# Changing a minibinder against the bacterial ferric uptake regulation protein

Target, the ferric uptake regulation protein: MDARLALEEHGIRPTSQRLAIAEYLLVTEEHPSADLVWERVKAYAPQVSRATVYNTLTLFVSHGLVRAYTLTEGATVYDPRTDPHHHFIDEATGTIHDLPWDALEVRGLDGLEGFEVHDHQVVLRGSKR

Starting binder: GEEEEEEDDEEDLRLLDAVFNELIEVNPAAAERFFRILLRRGPSDAREQYRAYEELFSRGDNREVYERVMRRIAERQ

Predicted structure:
């Protein structure tokens, strides 16, 4: 993955700090919170502040480079996969798994009177067998 | 470079970072709510974010959190 190219393709100027954050975030299979992003990135870019991480994540979300989800109580998580998908939260480990969009069918969306649905997703909680 | 992508003043960034660090320590749930508001509003500079923090916390039910955060910032600087 070329972080500089990805930033430029999404209209983001590739500053050194933005590159440091993207280098981790765009290839991670974790669904990190902003604080976890900061912890991971400071290991090799210790000058990156929390404020910079939060601002950069806001910028990345705004430009469609990553998506933000509220999948666990009290925390926003960030996901470099922007194609439609659902999530399964393994309650025993806290691991968040991606599910393909077509693995689930949500019915009744067109029948919601008084609402215009622009997006939806499913978050399942349970345990892996 | 793009003039619309302004660089923040170094002191503004330091203050905002101190706010983020201390708010997380004092009340992590309040910190998360603030960060979600910033995320929903979209990109902004450090000065605008600090102003939002002041607006949301300096009065009403959040005033005690605000005063704790600002005291801790003052003691560490």
């Amino acid at each position: 993955m070329d972080a500089r190219l990805a930033l430029e393709e999404h209209g983001i100027r590739p500053t050194s700090q933005r590159l440091a954050i993207a280098e981790y975030l765009l290839v991670t299979e974790e669904h990190p919170s902003a604080d976890l992003v900061w912890e991971r990135v400071k290991a090799y870019a210790p000058q990156v502040s929390r404020a910079t991480v939060y601002n950069t994540l806001t910028l990345f979300v705004s430009h469609g480079l990553v998506r933000a989800y509220t999948l666990t109580e009290g925390a926003t998580v960030y996901d470099p996969r922007t194609d439609p998908h659902h999530h399964f939260i393994d309650e025993a480990t806290g691991t968040i798994h991606d599910l393909p969009w077509d693995a689930l069918e949500v019915r009744g969306l067109d029948g919601l009177e008084g609402f215009e649905v622009h997006d939806h997703q499913v978050v399942l909680r349970g345990s892996k067998r | 470079g793009e003039e619309e992508e302004e660089e923040d003043d170094e002191e503004d960034l330091r203050l905002l970072d101190a706010v983020f660090n201390e708010l997380i320590e004092v009340n992590p749930a309040a910190a998360e709510r603030f960060f979600r508001i910033l995320l929903r509003r979209g990109p902004s500079d450090a000065r605008e974010q600090y102003r939002a923090y002041e607006e949301l916390f300096s009065r009403g039910d959040n005033r005690e959190v605000y005063e704790r955060v600002m005291r801790r910032i003052a003691e560490r600087q």

All structures and binding effects here were predicted by computation, and none was measured in an experiment.

## Round 1: F35R + Q49S

In the starting binder, F35 on helix 2 rested against target Y54, and Q49 on helix 3 hydrogen-bonded to target N55. With arginine and serine in their places, the variant scored far below this parent. It had no reliable bound pose, so the cause was uncertain, though a charge may have been poorly tolerated against the aromatic ring.

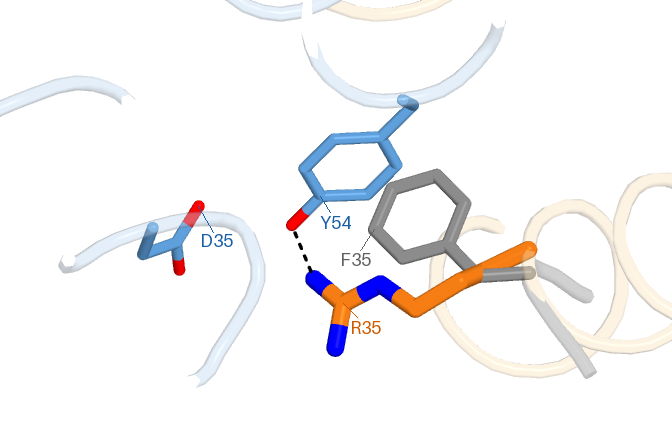
F35R near target D35 and Y54, with the old side chain gray, the new one orange and target residues blue. In every panel, a dashed line is a polar contact in that particular model; the text counts only contacts that most of the models share.

## Round 2: F35N + D45N

Binder F35, the neighbor of target Y54, now became asparagine, as did D45, a loop residue with no lasting target contact. Predicted affinity was higher, and this became the parent.

N35 still packed against target Y54 and added a hydrogen bond to target Y78, while N45 stayed out of contact. Binder I24 and L39 gained packing against target Y54 and Y78, respectively, although binder R36 lost its hydrogen bond to target T76. A small amide plausibly suited the tyrosines' polar edges, but neither change was tested alone.

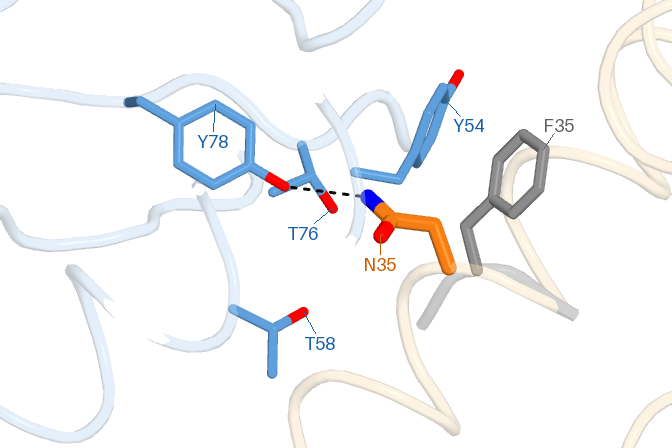
F35N among target Y54, T58, T76 and Y78.

## Round 3: D17Q + I24M + N35M + P43W

On binder helix 1, D17 hydrogen-bonded to the target backbone at R50 and A51, and I24 lay against target R50 and Y54. Binder N35 bonded to target Y78, and loop residue P43 met target L59 and S62. Changing all four made predicted affinity much lower. The complex could not be modelled with confidence; disrupted hydrogen bonding was one possible cause.

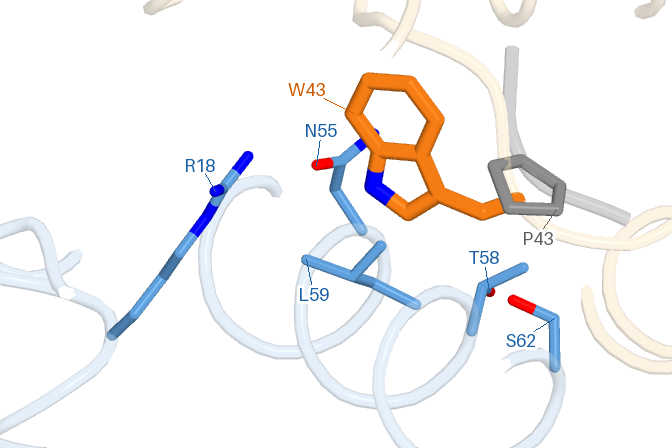
P43W with target R18, N55, T58, L59 and S62.

## Round 4: F20V + E32Y

Binder F20 covered target A51 and Y54. On helix 2, E32 lay along target G74, A75 and T76, bonding to both the backbone and side chain of T76. The pair scored far below the parent and gave no dependable pose. Valine may have been too small to replace the ring, and tyrosine probably could not mimic the carboxylate.

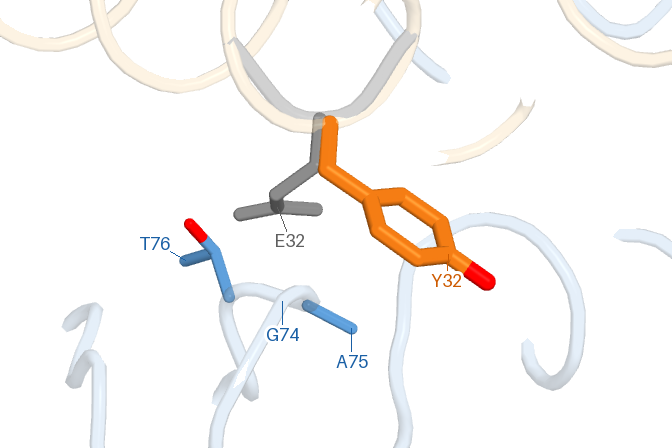
E32Y beside target G74, A75 and T76.

## Round 5: I24V + L39V

Two binder side chains were shortened: I24, against target R50 and Y54, and L39, against target T58, V61 and Y78. Predicted affinity came out much lower. V24 reached only target R50, and V39 merely grazed the patch that leucine had covered. Staying hydrophobic was apparently insufficient without the length to make contact.

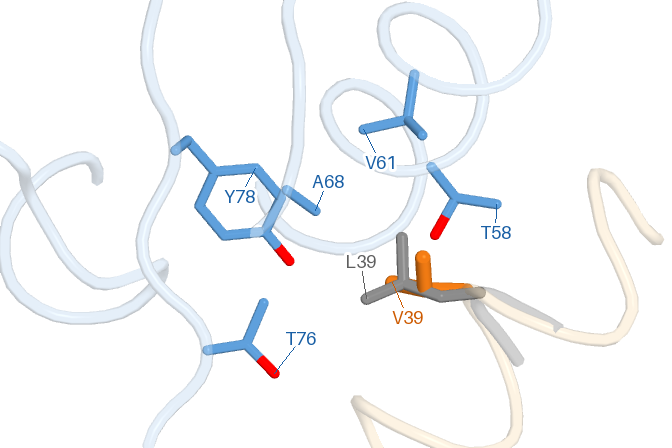
L39V facing target T58, V61, A68 and Y78.

## Round 6: R36Q + S44A

Binder R36 only brushed target T70, G74 and T76, and the binder's loop residue S44 had no stable partner. This variant scored above the parent, so both changes were carried forward.

Q36 restored the hydrogen bond to target T76 that this position had lost in round 2, while A44 made no persistent contact. The shorter, neutral glutamine probably fit the target strand better, though alanine may also have contributed.

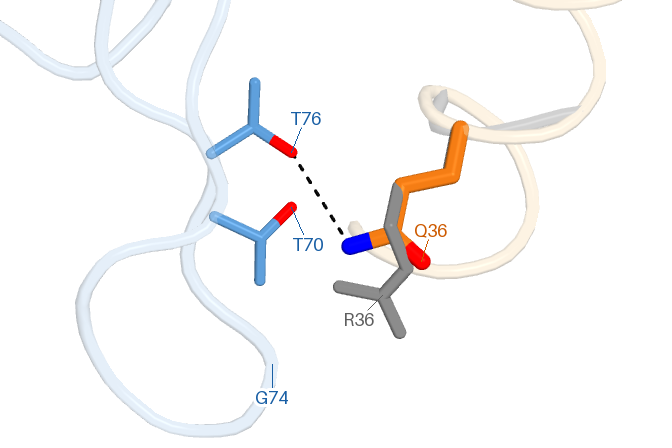
R36Q near target T70, G74 and T76.

## Round 7: F20L + E32Q + L38V + L39F

In the parent, F20 met target A51 and Y54, E32 bonded to target T76, L38 skimmed target T58, and L39 sat on target T58, V61 and Y78. Predicted affinity was far lower after the four changes, and no convincing pose emerged. Although fairly conservative, they altered three hydrophobic shapes and removed a charge, any of which could have mattered.

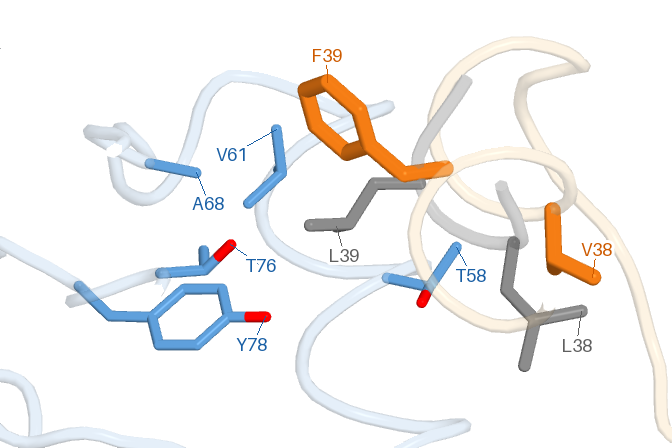
L39F and L38V with target T58, V61, A68 and Y78.

## Round 8: I24N + L38E + L39F + G42L

Binder I24 leaned on target R50. L39 occupied its patch around target V61, while the binder's L38 and G42 lightly touched target T58. The result scored far below the parent, with its placement unresolved. Extra bulk at 39 or the loss of a flexible loop glycine might have disturbed the fit.

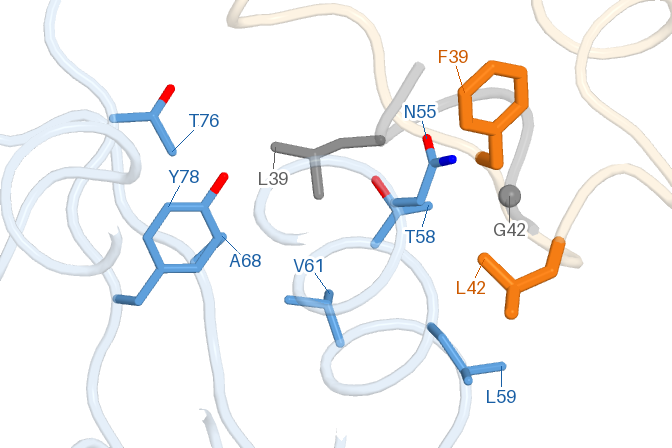
L39F and G42L, overlaid on the parent's pose, near target N55, T58, V61 and Y78.

## Round 9: D17F + F20N + Q36K + L39P

All four binder positions had partners: D17 the target backbone at R50 and A51, F20 target A51 and Y54, Q36 target T76, and L39 the patch around target V61. Predicted affinity fell to a much lower level. There was no trustworthy pose to inspect, but phenylalanine could not supply aspartate's hydrogen bonds, and proline likely strained helix 2.

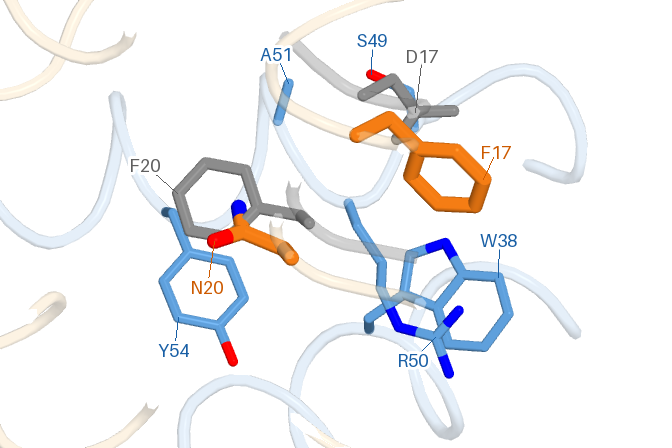
D17F and F20N, superimposed on the parent's pose, with target W38, S49, R50, A51 and Y54.

## Round 10: L16T + F20M + E32Y + L38T

Binder L16 and F20 shared target A51, E32 held target T76, and L38 just reached target T58. Their replacements scored far below the parent.

The binder shifted. T16 made a backbone hydrogen bond to target N55 and M20 retained the packing on target A51 and Y54, but Y32 and T38 made only glancing contact. Binder D17 traded its bond to the target R50 backbone for bonds to target T52 and N55, and binder E5 lost its salt bridge to target R18. The new bonds seemingly did not compensate for those lost.

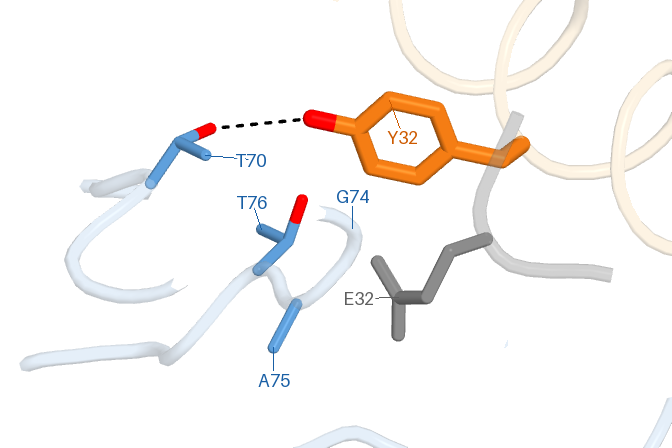
E32Y with target T70, G74, A75 and T76.

## Round 11: E5R + D17S + E32F + L39Y

Three binder acids were replaced: E5, paired with target R18, D17, bonded to target R50 and A51, and E32, bonded to target T76. L39, against target V61 and Y78, became tyrosine. Predicted affinity was far lower, and the binding mode remained unclear. Losing the carboxylates and placing a positive charge near target R18 were plausible contributors.

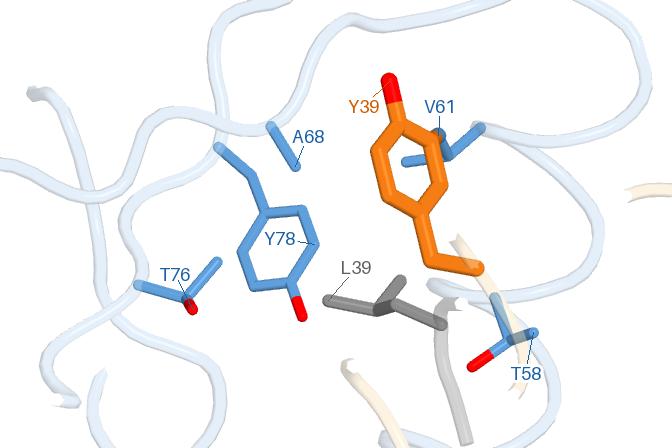
L39Y beside target T58, V61, A68 and Y78.

## Round 12: E32S + L39P

Both changes fell on binder helix 2, where E32 bonded to target T76 and L39 contacted target T58, V61 and Y78. The design scored far below the parent and could not be placed reliably. Serine was perhaps too short to reach the strand, and proline, lacking a backbone NH, may have distorted the helix.

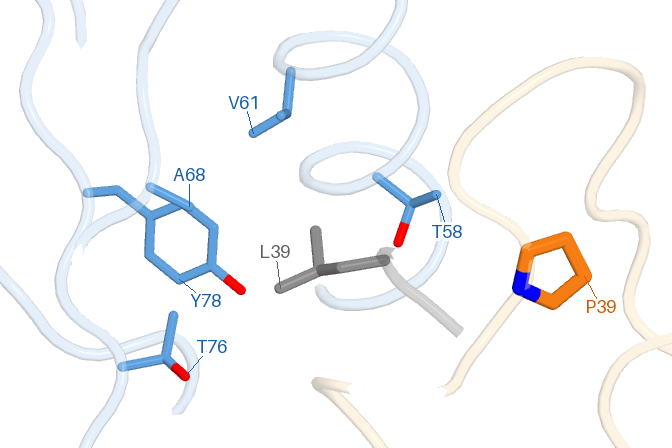
L39P, laid over the parent's pose, with target T58, V61, A68 and Y78.

## Round 13: E5L + L38H

Binder E5 formed a salt bridge with target R18, whereas L38 had only marginal contact with target T58. Much lower predicted affinity followed.

H38 packed against target T58 and hydrogen-bonded to it and to target N55. However, L5 found no steady partner, and binder E32 lost its packing on target G74. Those losses, or the cost of stripping water from histidine, may have outweighed the added bonds.

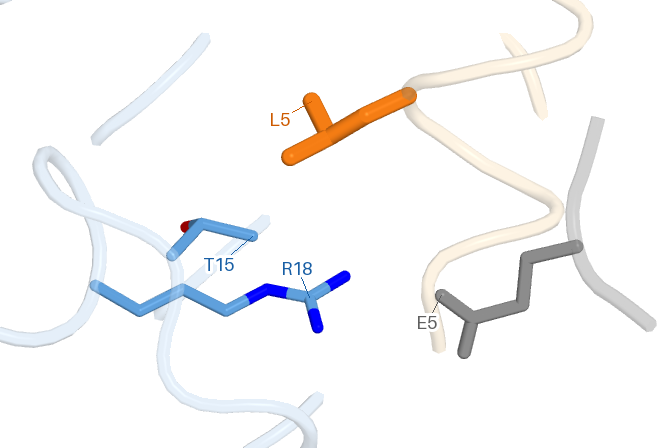
E5L near target T15 and R18, with the parent laid onto the new pose.

## Round 14: N35M + P43I

Binder N35 touched target Y54 and bonded to target Y78, and P43 rested on target L59 and S62. This combination scored far below the parent.

M35 kept the packing but lost the hydrogen bond, I43 only grazed target T58, and binder D17 slipped off target S49. The missing bond to target Y78 was a reasonable suspect, consistent with round 2, although its effect was not isolated.

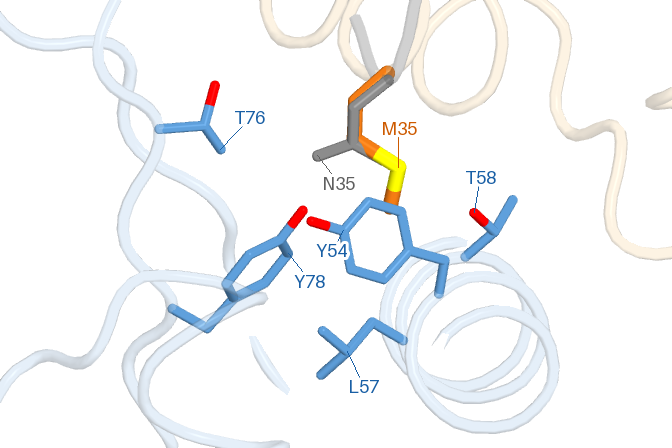
N35M among target Y54, L57, T58, T76 and Y78.

## Round 15: I24Y + N35M + L38I + Q49N

In the parent, I24 contacted target R50 and L38 brushed target T58, while N35 and Q49 bonded to target Y78 and N55, respectively. The variant's predicted affinity was much lower, with no well-defined complex. Methionine again removed the amide at 35, but the three accompanying changes obscured the cause.

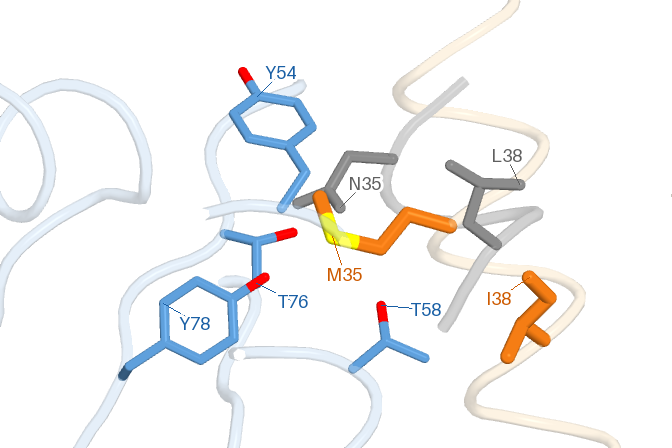
N35M and L38I near target Y54, T58, T76 and Y78.

## Round 16: E6Q + I24K + P43I + Q49S

Binder E6 had no consistent contact, I24 lay on target R50, P43 met target L59 and S62, and Q49 bonded to target N55. Together the changes scored above the parent and were kept.

K24 formed a salt bridge with target D35, despite sitting near the like charge of target R50. S49 preserved the bond to target N55, I43 lightly touched target N55 and T58, and Q6 remained uninvolved. Binder F20 gained packing on target R50, and binder A44 settled against target T58 and L59.

The salt bridge and repacked loop were likely contributors. P43I and Q49S had both appeared in much poorer variants, showing why a combined result cannot be assigned to each change within it.

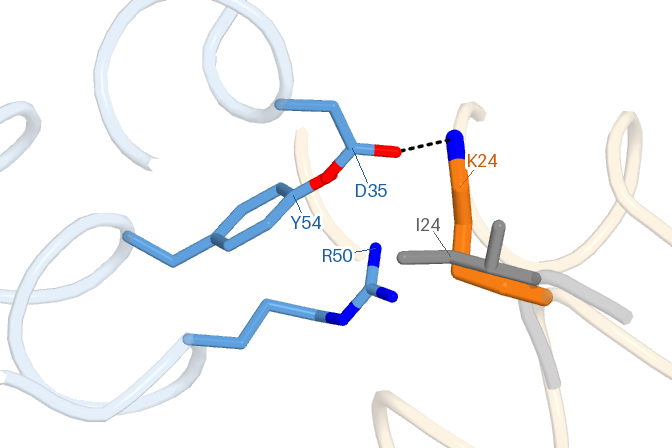
I24K with target D35, R50 and Y54.

## The best design and what the predictions favored

The round 16 design was the best overall and scored far above the start. It carried E6Q + I24K + F35N + R36Q + P43I + S44A + D45N + Q49S.

Final binder: GEEEEQEDDEEDLRLLDAVFNELKEVNPAAAERFNQILLRRGIANARESYRAYEELFSRGDNREVYERVMRRIAERQ

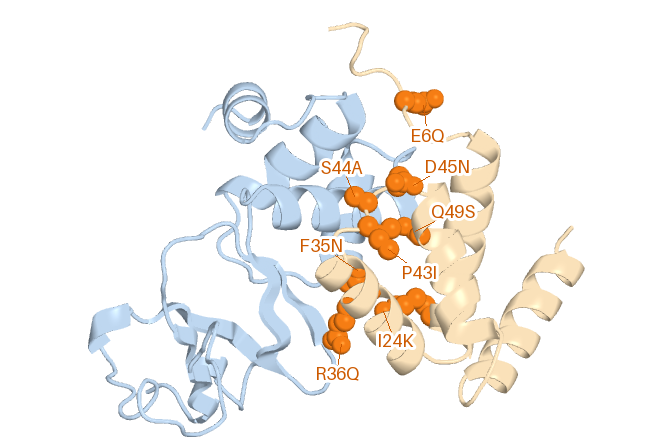
The final complex, with the target pale blue, the binder pale orange and side chains that differ from the start as orange spheres.

On binder helix 1, the predictions favored hydrophobic cover for target A51 from L13, L16 and F20, with the ring of F20 also reaching target R50 and Y54. Polar binder residues surrounded this patch: D17 accepted hydrogen bonds from the target backbone, N21 bonded to target R50, and a long, positive side chain at 24 reached target D35.

On helix 2, they favored glutamate at 32 and glutamine at 36 for target T76 and its neighbors, a small amide at 35 for target Y78, and leucine at 39 against target T58, V61, A68 and Y78. Beyond that helix, small binder residues sufficed: A44 packed against target T58 and L59, while S49 and a backbone hydrogen bond involving binder A46 engaged target N55.

The predictions argued against replacing binder D17, F20 or E32, putting arginine or methionine at 35, or using valine, an aromatic or proline at 39. Variants altering binder E5 or L38 also scored far below their parents, although neither was among the final design's main contacts. Because every round combined changes, these preferences were inferred from groups of changes and remained unproven for any single one.